Scientist: The target is pimeloyl-ACP methyl ester carboxylesterase from Spirosomataceae: MKKAVVLLHGFGEDATIWSGYVPFLQKDFYMIVPEYARLSNLKSIEDYADFVEKEVTSKGFEKCVIIGHSMGGYIALAFAEKYPEKVLGLGLFHSTAFADSDEKKAARDKNVEFLKTHGAEAFIKVSTPNLYAEAFAKKYPEIIQKHIEATSTLPVEALIAGMTAMRDRPDRKHVLKSLRCPVMFIIGEKDKSVNPADAKAQIMVPKFFSSSILDEVGHMGMVEEPEDCLKFVGKFLLKC

The starting design is a 65-residue minibinder: MKKNVVLEIYLDEDIVNLLLKLAEKTGKEEKEVVEKLKKMGFDDEALEVLKEIAKFAIERERRER

The two are predicted to dock like this:
């Protein structure tokens, strides 16, 4: 029986961010890739975690490995907090267990006002290039443009719901500390969304960790260095 | 040229304590900690990265308090 592996997308993207992973991983794993980018009725990271749990249960699984990109990592930690018996392994892919600083919360409040005033397309156009390492964005502008085109039609209310859920989330360092399963981290040294120093500060919290620290990568390692990230994830899954 | 780093570590209490000392001690004490960690199988490159990681962990804890 194949183990279930859940891959969670982040804010300002959708489940297709994992399209390069599923064809390779599904040979050995049952892949579950929940789609919640367009949902506007979820109010907290915990609500997204419950949505994910229902997806896992609906596929007939009681346990899974759960890996989250950015906001998806926040969701993965909330899942592990509420359903610790269901977690065979946990991955933070450009993500953090820490709550936002007051400065970051204020920035999210400004983003919500921007979304209300200018809409989803304007927000996505402005925010998306900053997700990538500057050198990558300069070299491959067509990749950034494709990302923008894919997500410009996301409902503004879904983006506001996600932004608010991220802003209000509690610190979940204690979840990392309590886990008895393997934990992985992918950290981009050029990441402008999750500060690399803060991302590194959490690595020693879990008992067993695997970490890939990527020198030239921003916030989108699955796009910026897809082969290295896929190999690292695959190796991690075999240990779970 | 990129310098990606991959770490795979099982942390017991002794290793955690040594890594915290690695981040905070200097001189003779630091060298003694490095020697112990090398006997456990850590090479110089891993220890350099782990020292940085431990420093960020300590700094984060102090900011929260």

Where do they meet?

Colleague: The binder's first strand pairs with the target strand spanning Phe208 to Leu214. Its first helix reaches target Met204, and its third lies against the target helix around Ala201. All structures and binding changes here come from computational prediction, not measurement.

Scientist: Binder Ile9, on the strand, and Leu11, just beyond, both touch target Phe209, and Leu11 also meets Met204. Would you keep a candidate with I9Q and L11F?

Colleague: Drop it; predicted binding suffers. Both positions retain their partners and backbone hydrogen bonds, so the contacts don't explain the decline.

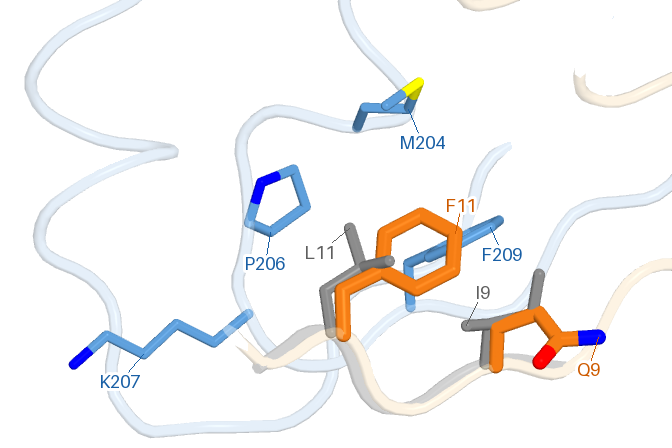
I9Q and L11F beside target Met204, Lys207 and Phe209, with old side chains gray, new ones orange and target residues blue. Dashes in these pictures mark polar contacts in a single prediction; the text goes by what most predictions agree on, which may be fewer bonds.

Scientist: Binder loop residue Lys2 forms salt bridges with target Glu225 and Asp228, while strand residues Val6 and Leu7 touch target Phe232 and Phe209, respectively. True or false: K2H, V6Q and L7N weaken binding.

Colleague: True, it is predicted to bind far less well. His2 trades the bridges for hydrogen bonds to target Asp215 and Glu216, Gln6 adds target Ser212, and Asn7 leaves Phe209. Lost charge pairing may contribute, especially as binder Glu52 also loses its bridge to target Lys200.

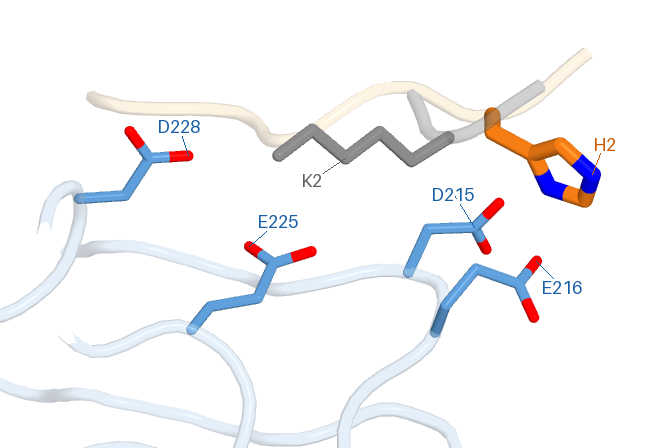
K2H near target Asp215, Glu216, Glu225 and Asp228.

Scientist: Leu19, in the binder's first helix, touches target Met204; Phe56, in the third, covers target Ala197, Lys200 and Ala201. After L19E and F56Y, how well does it bind?

Colleague: Probably far less well. The binder can't be placed reliably, so its contacts are unknown. A charge beside greasy Met204 could be costly, but neither substitution is isolated.

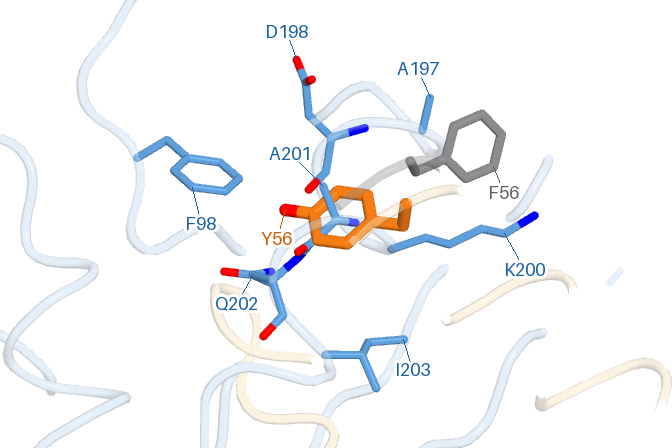
F56Y laid onto the earlier design's pose, near target Ala197, Lys200 and Ala201.

Scientist: Binder Ile9 rests on target Phe209, while first-helix Val16 and Leu20 only graze target Met204. Keep or drop I9V, V16Y and L20V?

Colleague: Keep them; predicted binding improves, making this the best design so far. Val9 holds Phe209, Tyr16 settles against Met204, and Val20 has no stable target contact. Tyrosine's longer reach plausibly helps, though the credit belongs to the trio.

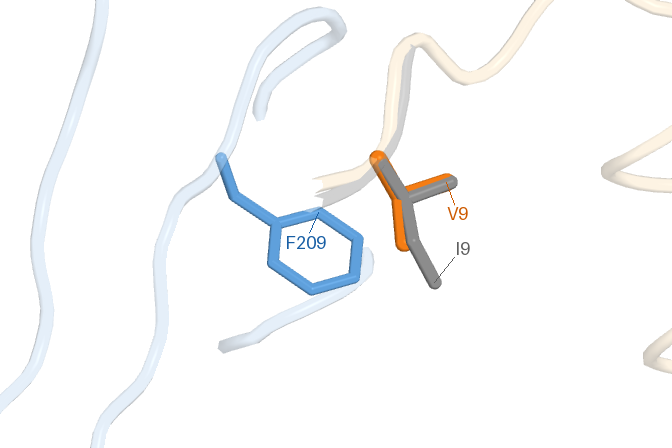
I9V beside target Phe209.

Scientist: In that design, loop residues Lys3 and Asn4 hydrogen-bond to target Asp215, Asn4 also to Glu225 and Asp228, and binder Tyr16 meets target Met204. True or false: K3Y, N4H and Y16M weaken binding.

Colleague: True, expected binding falls sharply. No trustworthy arrangement emerges, so disruption of the asparagine's hydrogen bonds is only a guess.

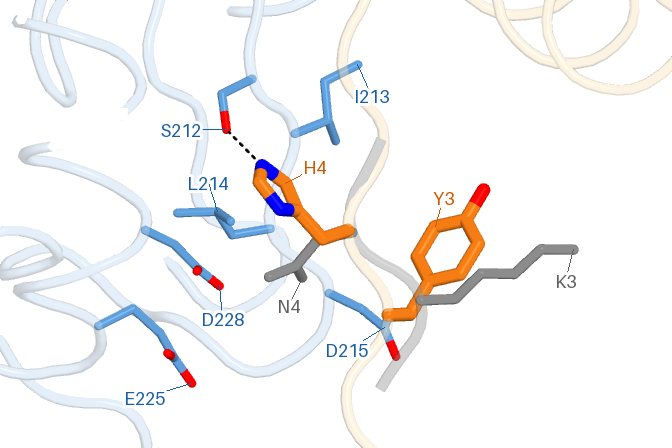
K3Y and N4H near target Leu214, Asp215, Glu225 and Asp228.

Scientist: Binder Lys2 pairs with target Glu225. In the third helix, Ala54 touches target Met204 and Arg60 pairs with target Asp198. How is binding after K2E, A54I and R60E?

Colleague: Probably much weaker. Ile54 still meets Met204, but both salt bridges vanish, although Glu60 finds a new one with target Lys173. Reversing two charges that face acidic partners is the likely cost.

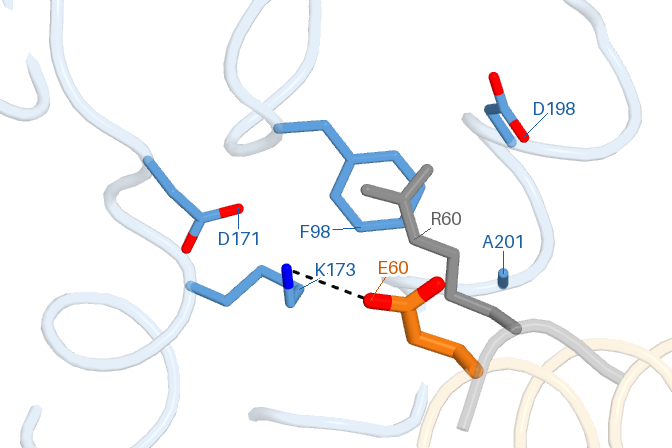
R60E among target Phe98, Lys173 and Asp198.

Scientist: Binder Val6 touches target Ser212 and Phe232, Leu7 bonds to target Ser211 through the backbone, and third-helix Glu64 pairs with target Lys173. Would you keep V6L, L7F and E64R?

Colleague: Drop them; modelled binding suffers badly. Leu6 retains its partners and Phe7 gains packing against target Phe209, Ser211 and Ile213, but Arg64 puts a positive charge beside Lys173. Repulsion or crowding along the strand may outweigh the added contact.

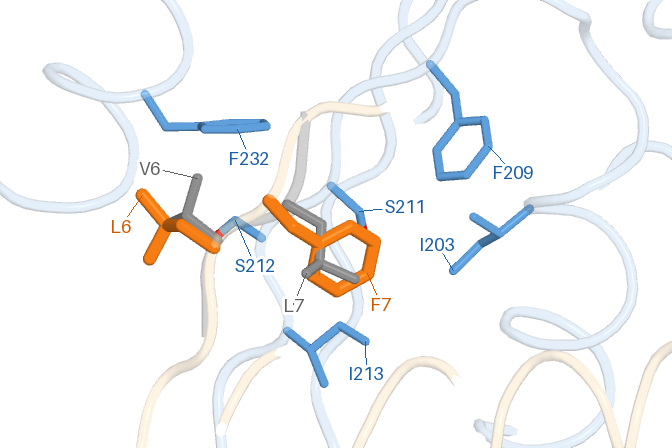
V6L and L7F beside target Phe209, Ser211, Ile213 and Phe232.

Scientist: Glu8 on the binder's strand forms a salt bridge with target Lys239, and Tyr16 leans on target Met204. True or false: with E8L and Y16L, the candidate trails the best design so far.

Colleague: True, by a wide predicted margin. Leu8 touches target Phe208, Ser210 and Lys239 but cannot pair charges, and Leu16 hardly reaches Met204. Either loss could matter.

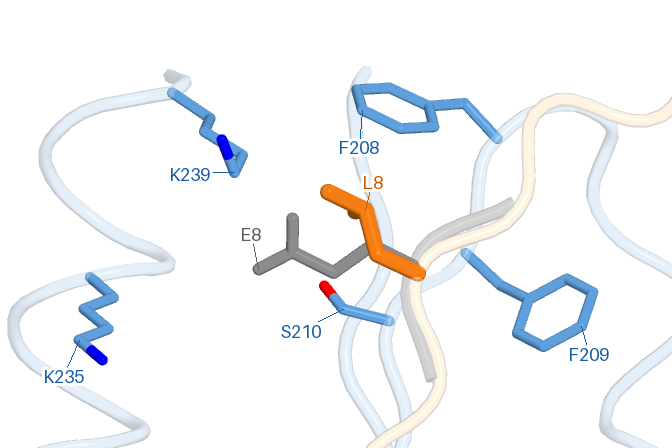
E8L near target Phe208, Ser210 and Lys239.

Scientist: Binder Val6 sits against target Ser212 and Phe232, and third-helix Ala57 just brushes target Ala201. After V6S and A57Y, how well does it bind?

Colleague: Probably better, and this becomes the best design so far. Ser6 hydrogen-bonds to Ser212 while still touching Phe232, and Tyr57 reaches target Met204 and Val205. The new bond, the ring's coverage of a hydrophobic patch, or both may be responsible.

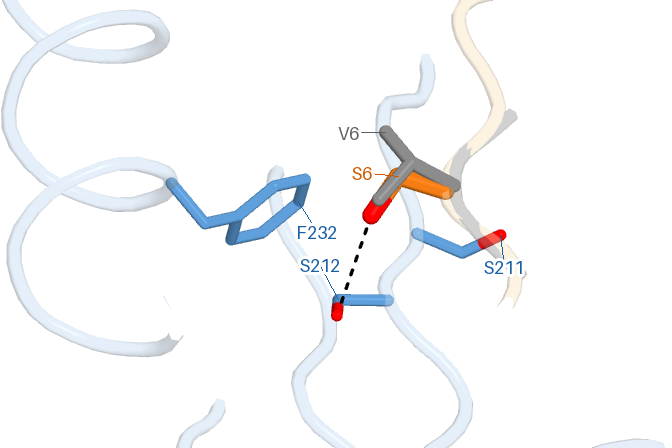
V6S beside target Ser212 and Phe232.

Scientist: Here binder Leu11 contacts target Met204, Lys207 and Phe209, and Phe56 spans target Ala197, Lys200 and Ala201. Keep or drop L11S with F56V?

Colleague: Drop it; computed binding falls steeply. Ser11 only skims target Phe208, losing the packing and the backbone bond to Lys207, while Val56 retains just Ala201. Serine may be too small and polar to anchor this end of the strand.

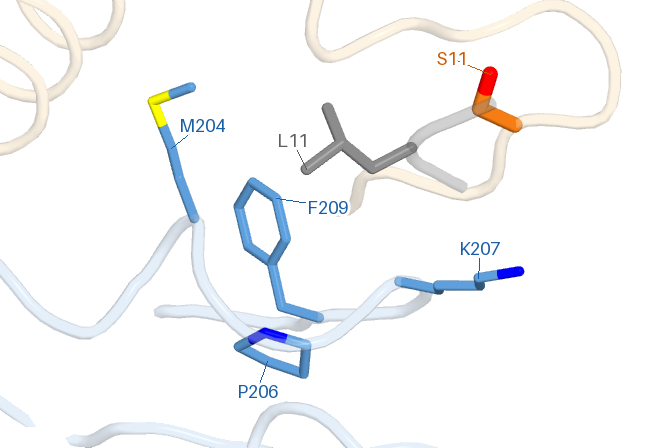
L11S near target Met204, Lys207 and Phe209.

Scientist: On the binder's strand, Val5 makes a backbone bond with target Ile213. Phe56 lies along the target helix, and Tyr57 covers target Met204 and Val205. True or false: V5Y, F56V and Y57E weaken binding.

Colleague: True, it is predicted to bind much less well. Tyr5 preserves the backbone bond, Val56 loses target Ala197, and Glu57 touches only target Ala201. Uncovering the hydrophobic patch is a plausible cause.

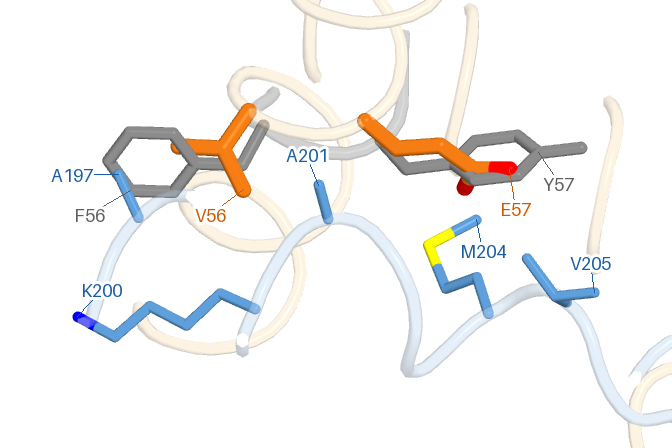
F56V and Y57E near target Ala197, Ala201, Met204 and Val205.

Scientist: Binder Lys3 grazes target Ile213 and Asp215, Val9 rests on target Phe209, and Tyr57 covers that same patch. How is binding after K3R, V9S and Y57R?

Colleague: Probably far weaker, with no dependable placement to inspect. Putting polar side chains against two hydrophobic surfaces might explain it.

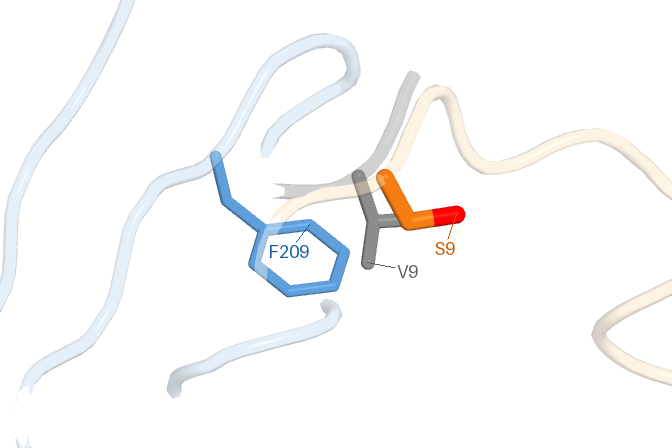
V9S beside target Phe209.

Scientist: Binder Phe56 touches target Ala197, Lys200 and Ala201, and Glu64 pairs with target Lys173. Would you keep F56V with E64D?

Colleague: Either way; predicted binding hardly shifts, so the best design so far stands. Val56 retains Lys200 and Ala201, and Asp64 preserves the salt bridge. The ring seems dispensable, suggesting that the earlier F56V candidates suffer mainly from their other substitutions.

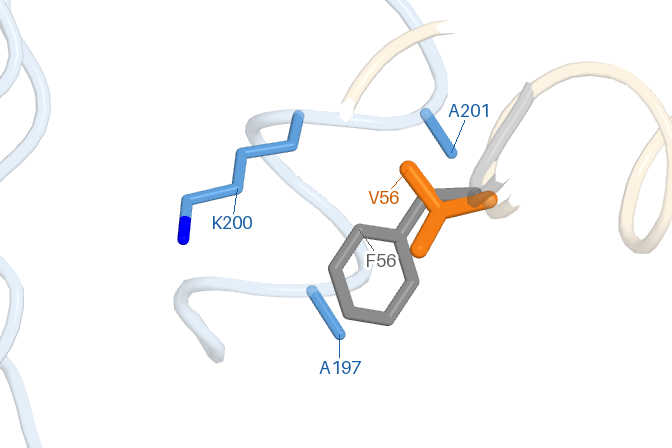
F56V beside target Ala197, Lys200 and Ala201.

Scientist: Binder Glu8 and Arg60 form salt bridges with target Lys239 and Asp198, respectively. True or false: E8Q and R60L weaken binding.

Colleague: True, it is expected to bind less well. Gln8 touches target Phe208 and Lys239, and Leu60 touches target Phe98, Lys173 and Ala201. Both bridges disappear, as does binder Glu61's with Lys173, and neutral contact apparently doesn't compensate.

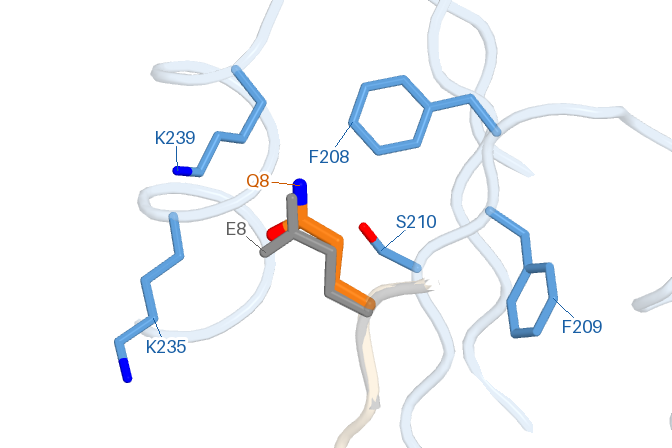
E8Q near target Phe208 and Lys239.

Scientist: Binder Leu7 and Leu11 make backbone bonds to target Ser211 and Lys207, while Leu11 and Tyr57 both touch target Met204. After L7R, L11V and Y57F, how well does it bind?

Colleague: Probably far less well. Phe57 preserves tyrosine's contacts, but Arg7 scarcely meets Ser211 and Val11 touches only target Phe209. Binder positions 7, 9 and 11 lose their backbone bonds, which points to disrupted strand pairing.

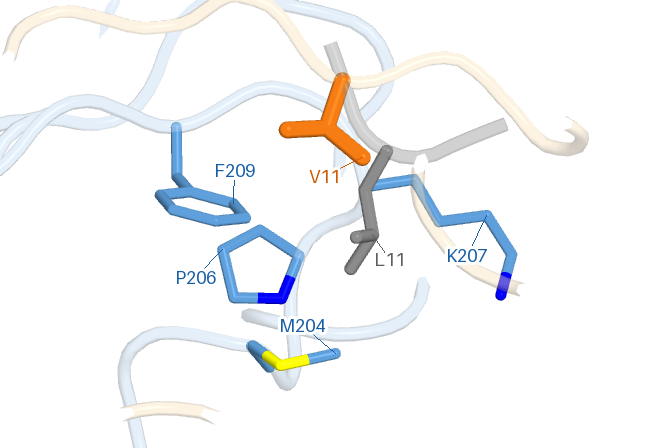
L11V near target Met204, Lys207 and Phe209.

Scientist: Which design is best overall?

Colleague: The one carrying V6S, I9V, V16Y, L20V and A57Y, predicted to bind far better than the start: MKKNVSLEVYLDEDIYNLLVKLAEKTGKEEKEVVEKLKKMGFDDEALEVLKEIAKFYIERERRER

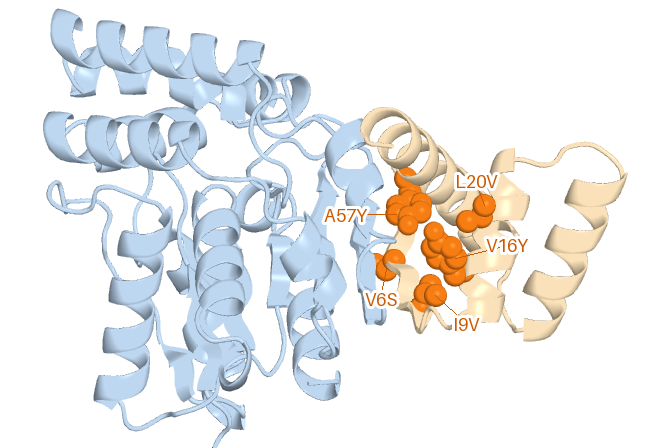
The final complex, with the target pale blue, the binder pale orange and side chains that differ from the start as orange spheres.

Scientist: What does this target want from a binder?

Colleague: The predictions favor a binder strand paired through positions 5, 7, 9 and 11, with hydrophobic side chains such as Val9 and Leu11 against target Phe209. Small, polar Ser6 suits target Ser212. Around target Met204, they favor coverage by binder Tyr16, Leu19, Ile53 and Tyr57, whereas position 56 can apparently be smaller.

They also favor binder Asn4's hydrogen bonds and matched charges: positive at binder positions 2 and 60 for target Glu225 and Asp198, negative at 8 and 64 for target Lys239 and Lys173. Because the substitutions come in groups, each preference is an inference. Still, the predictions argue against reversing or neutralizing those charges, putting charged or small polar side chains on the hydrophobic patch, or loosening the strand pairing.